Substitutions in an antibody Fv directed at Clostridium acylphosphatase

The surface that the antibody covered on Clostridium acylphosphatase consisted mostly of β-strands, with an adjoining loop. It presented a hydrophobic patch of isoleucine, methionine and tyrosine side chains among several acidic groups and a few basic ones. All structures and binding outcomes described here were computed by prediction, and none was measured.

Target sequence: MVRYYIIVDGRVQGVGFRFFCTMTARKYDLTGWVRNMENGMVEMEVQGDDSSITKYIKDIKKGNRFIRVDELYQKKIEILPNERTFTEKY

Starting Fv sequence: VH: QVQLQESGPGLVKPSETLSLTCTVSGFLDDRYTWHWVRQAPGKGLEWLGVIYVDGLTYYNTPFTSRLTISVDTSKNQFSLKLSSVTAADTAVYYCARAKLTYFDHWGQGTLVTVSS VL: EIVLTQSPDFQSVTPKEKVTITCRASQSGHDLFHWYQQKPDQSPKLLIKHVSELMSGIPSRFSGSGSGTDFTLTINSLEAEDAATYYCQQFLGAIWTFGQGTKLEIK

Residues are numbered sequentially along each chain. The starting Fv served as the first working design, and each variant was made from and compared with the working design of the time.

Predicted binding with heavy-chain K99N worsened sharply. This CDR-H3 lysine had rested against target E71, and the variant could not be placed reliably on the target. The shorter, neutral asparagine probably lacked the reach and positive charge that suited an acidic neighbor.

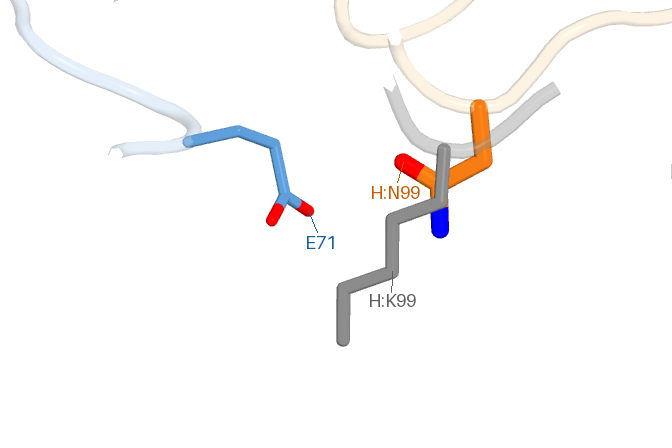
Heavy-chain K99N and target E71, with the old side chain in gray, the new one in orange and the target residue in blue. Only one of the repeated predictions is pictured each time, with dashes for its possible hydrogen bonds; some don't hold up in repeat predictions, and the text doesn't count them.

With heavy-chain R31I and light-chain A94G introduced, the modelled affinity fell. Heavy-chain residue 31 shifted its contact from target E71 to D70. The light-chain glycine kept the backbone hydrogen bond to target N39 but lost the alanine's packing against M37 and N39. Despite some new packing elsewhere, heavy-chain Y58 lost its hydrogen bond to target E38, and heavy-chain K99 left target E71. Either substitution could have been responsible.

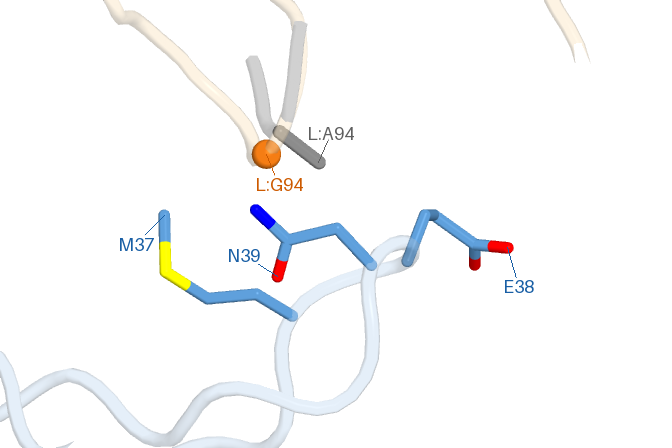
Light-chain A94G with target M37, E38 and N39.

The heavy-chain L100I variant was predicted to associate far less readily than the working design. The CDR-H3 leucine had lain across target D9, E71, L72 and Y73, whereas isoleucine gave no dependable bound structure. Since both side chains are hydrophobic and equal in size, shape was the likely cause: isoleucine branches closer to the backbone.

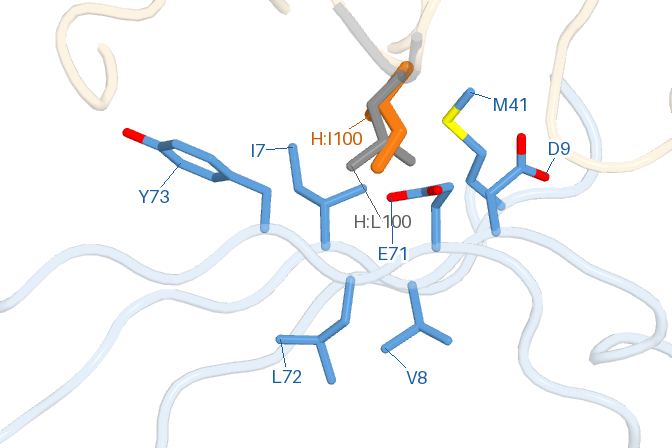
Heavy-chain L100I with target residues including I7, D9, E71, L72 and Y73.

The variant with light-chain H30I and H50L bound much worse in the prediction. Light-chain H30 had touched target Y5 and hydrogen-bonded to E45, with a backbone bond to K75, while light-chain H50 had leaned on target Y73. The new binding mode was uncertain. Aliphatic side chains offer neither a flat ring nor hydrogen bonds, which may have mattered at either site.

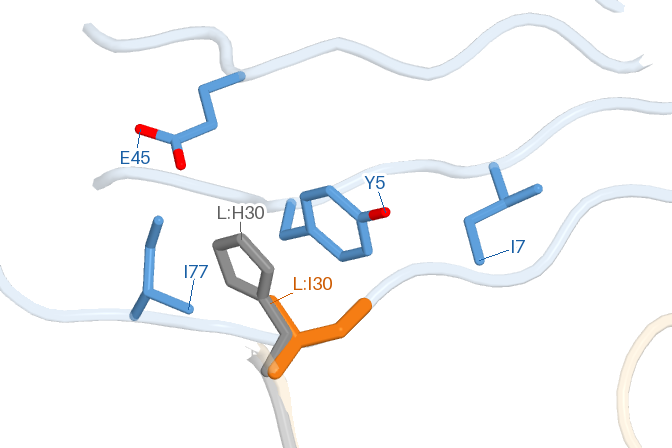
Light-chain H30I, superimposed on the working design's pose, with target Y5, I7, E45 and I77.

Heavy-chain L56Q together with light-chain H30M was a large loss for computed binding. The leucine had only grazed target N39 and G40, and the variant yielded no trustworthy complex. Methionine could not reproduce the histidine's bond to target E45, a plausible cost that could not be separated from the effect of the glutamine.

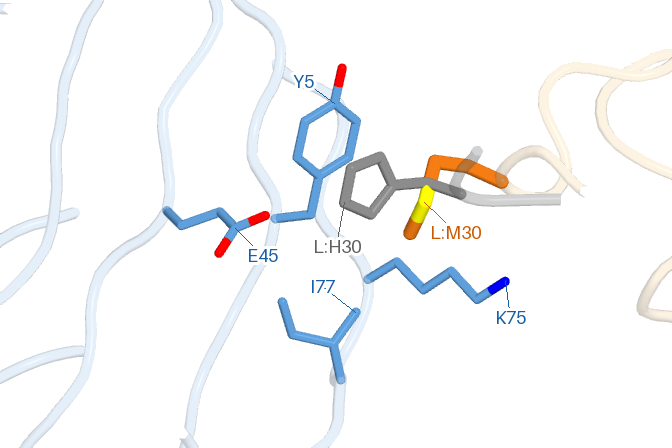
Light-chain H30M with target Y5, E45, K75 and I77.

Modelled binding with heavy-chain R31E worsened greatly. The arginine had lain against target E71, and with glutamate no clear orientation emerged. The reversal added a negative charge next to heavy-chain D30 and near target D70 and E71, making repulsion a likely explanation.

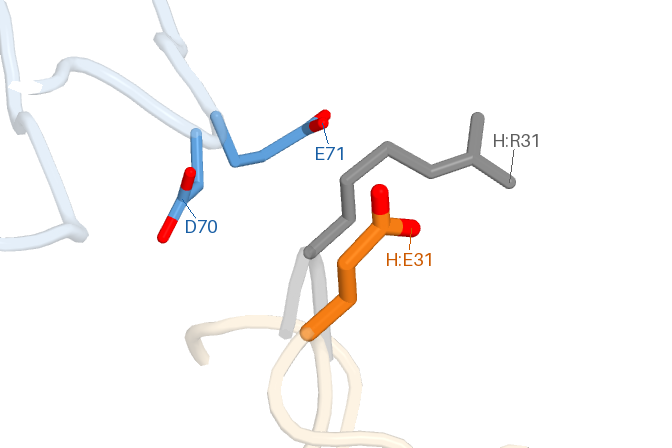
Heavy-chain R31E with target D70 and E71.

With light-chain H30Y and A94Y introduced, predicted affinity fell steeply. The alanine had sat against target M37 and N39, and the histidine beside target Y5 and E45. A bulky tyrosine may have crowded either site, although the variant's placement was too uncertain to show this.

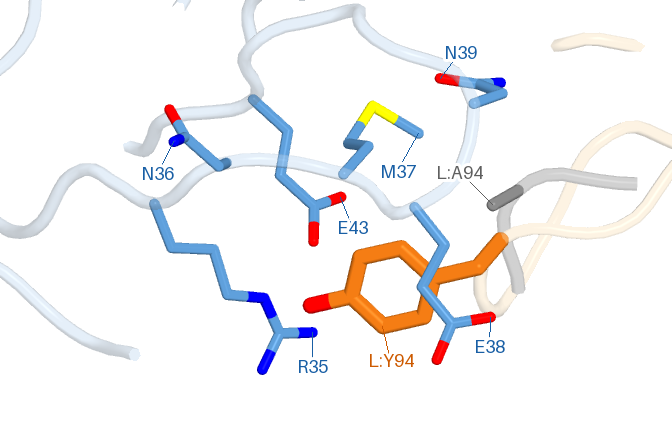
Light-chain A94Y with target residues including M37, E38, N39 and E43.

The variant carrying light-chain H30F and D31S was expected to associate much less readily. Phenylalanine retained a ring but could not hydrogen-bond to target E45, and serine could not replace the aspartate's salt bridge to target K75. No reliable complex was obtained, so the importance of these polar CDR-L1 contacts remained an inference.

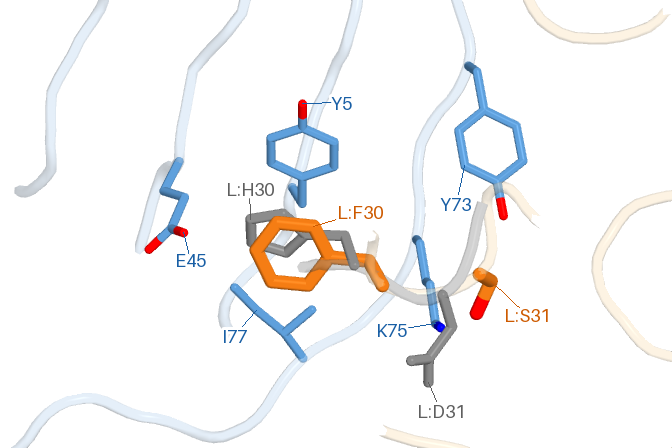
Light-chain H30F and D31S, overlaid on the working design's pose, with target Y5, E45, Y73, K75 and I77.

The variant combining heavy-chain L56G and light-chain F91Y was computed to bind far worse. The phenylalanine had nestled against target I7, M37 and M41, and the variant had no well-defined position. A hydroxyl is costly to bury among such nonpolar groups, but the glycine may also have loosened CDR-H2.

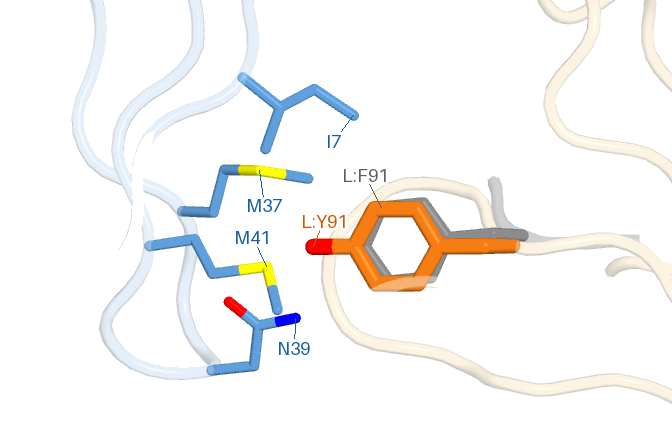
Light-chain F91Y, superimposed on the working design's pose, with target I7, M37, N39 and M41.

Light-chain H30P with light-chain F91D was a severe loss for predicted binding. New contacts could not be assigned. Aspartate would have brought a charge to the phenylalanine's hydrophobic patch, while proline could have distorted the backbone that bonded to target K75. The starting Fv remained the working design.

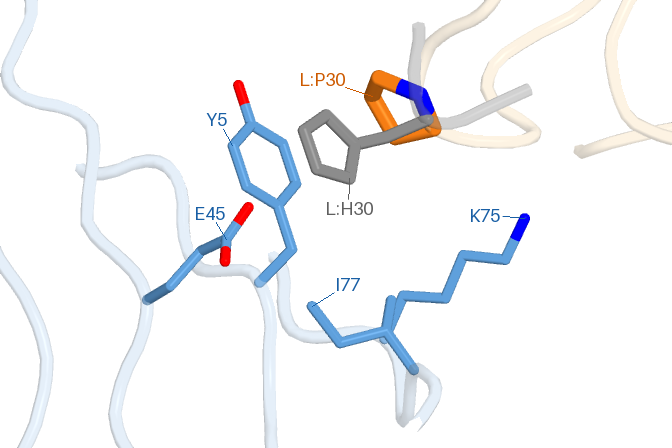
Light-chain H30P, overlaid on the working design's pose, with target Y5, E45, K75 and I77.

Computed binding with heavy-chain D54S and light-chain A94S improved. The light-chain serine gave up the alanine's contact with target M37, kept the packing and backbone bond to N39, and added a hydrogen bond to the backbone of target E38. Heavy-chain residue 54 made no stable contact before or after, though removing its charge may have eased the approach to an acidic surface. Elsewhere, light-chain H30 gained a backbone bond to target Y73, heavy-chain R31 moved from target E71 to D70, and heavy-chain D30 no longer lay close to that aspartate. Neither substitution could be credited alone, and both entered the working design.

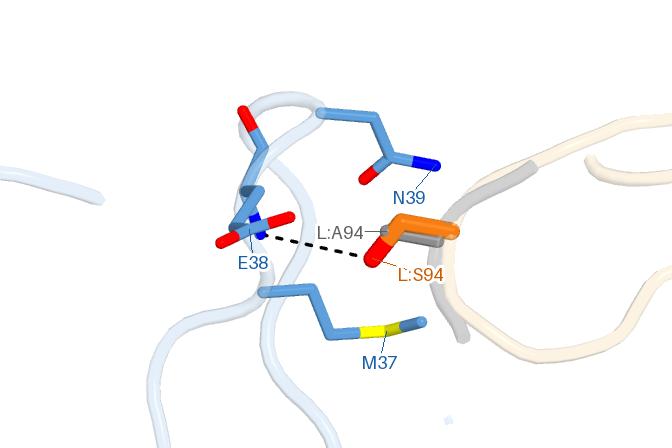
Light-chain A94S with target M37, E38 and N39.

With heavy-chain T101V introduced, the predicted affinity rose. The threonine had only brushed target I7, whereas valine packed against target M41. Exchanging a hydroxyl for a methyl group preserved the shape and presumably suited the hydrophobic patch. Heavy-chain D30 also gained a backbone bond to target R68, although light-chain S94 lost its bond to the target E38 backbone. The valine was carried forward.

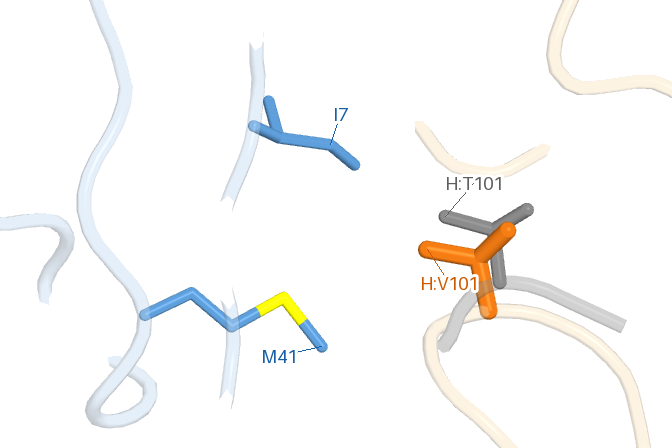
Heavy-chain T101V with target I7 and M41.

The heavy-chain Y52R variant was predicted to associate more readily than the working design. By this stage the CDR-H2 tyrosine was hydrogen-bonded to target D9. Arginine formed a salt bridge there instead, while keeping the bond to the target N39 backbone and the contact with G40. The charge pairing probably outweighed losses elsewhere, including the bond from heavy-chain Y58 to target E38, a residue to which light-chain S94 now hydrogen-bonded. The arginine joined the working design.

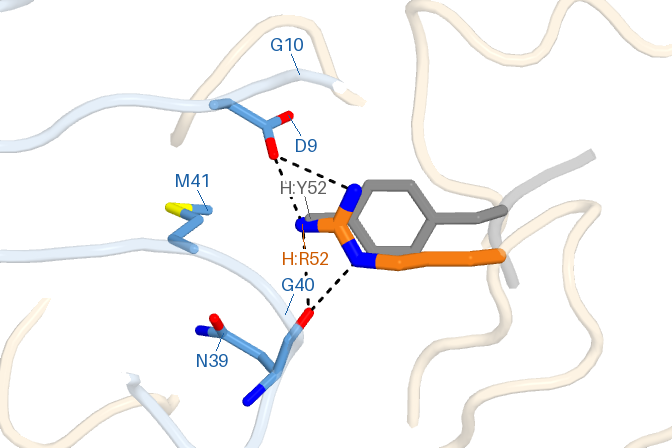
Heavy-chain Y52R with target D9, G10, N39, G40 and M41.

The variant with heavy-chain R52M and L56H bound far worse in the prediction. Methionine touched target M41 but lost the salt bridge to D9 and the bond to the N39 backbone. Histidine kept the leucine's contact with target G40 and traded packing on N39 for a bond to the E38 backbone. Heavy-chain V101 and light-chain H30 also lost contacts. The result was consistent with an important salt bridge, although the histidine may have contributed to the decline.

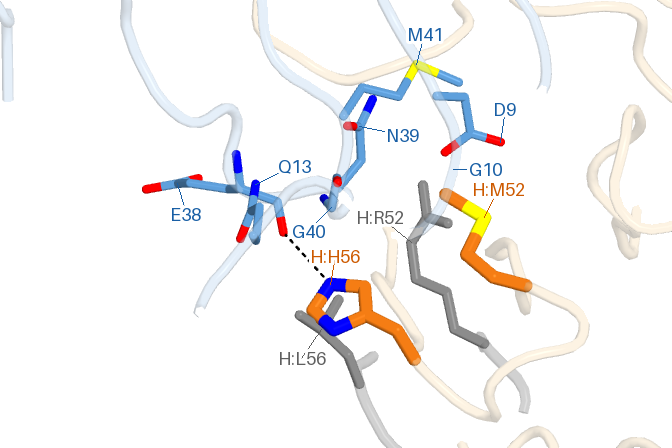
Heavy-chain R52M and L56H with target residues including D9, E38, N39, G40 and M41.

Light-chain L32F was a large loss for modelled binding. Phenylalanine kept the leucine's contacts with target I7 and Y73 and also reached Y5. However, heavy-chain V101 lost target M41, and light-chain H30 lost its backbone bond to target Y73 and its packing against K75. The larger ring apparently gained its extra contact by disturbing the surrounding fit, and leucine was retained.

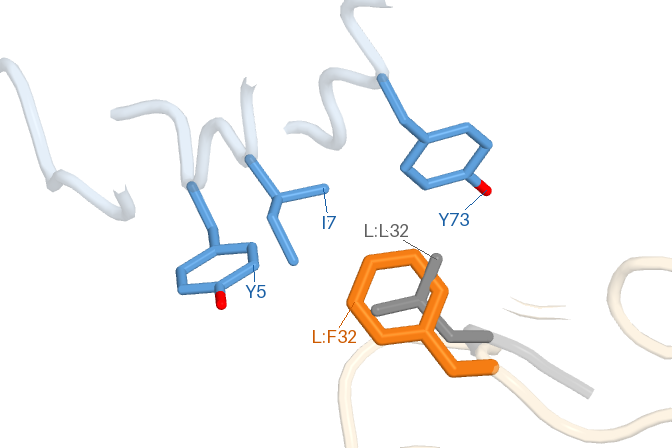
Light-chain L32F with target Y5, I7 and Y73.

The best design overall carried heavy-chain Y52R, D54S and T101V and light-chain A94S. It was predicted to bind far better than the starting Fv, with a confidently modelled interface.

Final sequence: VH: QVQLQESGPGLVKPSETLSLTCTVSGFLDDRYTWHWVRQAPGKGLEWLGVIRVSGLTYYNTPFTSRLTISVDTSKNQFSLKLSSVTAADTAVYYCARAKLVYFDHWGQGTLVTVSS VL: EIVLTQSPDFQSVTPKEKVTITCRASQSGHDLFHWYQQKPDQSPKLLIKHVSELMSGIPSRFSGSGSGTDFTLTINSLEAEDAATYYCQQFLGSIWTFGQGTKLEIK

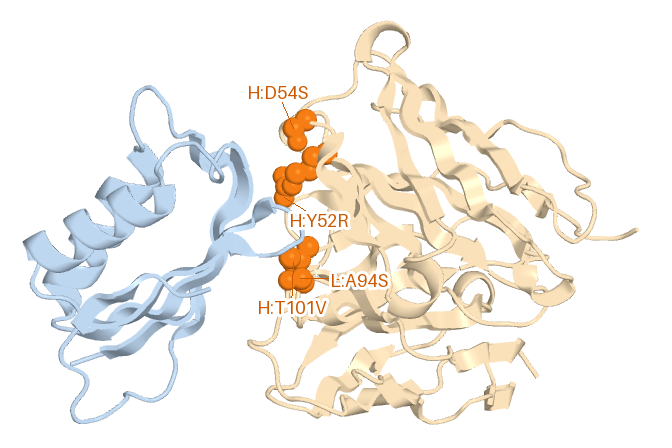
The final complex, with the target in pale blue, the Fv in pale orange and the side chains that differ from the start as orange spheres.

On this target, the predictions favored closely fitted nonpolar side chains over I7, M37, M41 and Y73, supplied by heavy-chain L100 and V101 and light-chain L32, F91 and W96. Around that patch they favored complementary charges: heavy-chain R52, K99 and D30 paired with target D9, E71 and R68, respectively, and light-chain D31 with target K75. A small hydrogen-bonding serine at light-chain 94 suited the target's E38–N39 loop, though it was tested only together with a neutral serine at heavy-chain 54.

The predictions disfavored an acidic residue at heavy-chain 31, asparagine in place of the lysine at heavy-chain 99, altered branching at heavy-chain 100 and extra bulk at light-chain 32. They also supported keeping light-chain H30 and F91, with less certainty, because each was replaced only alongside another substitution.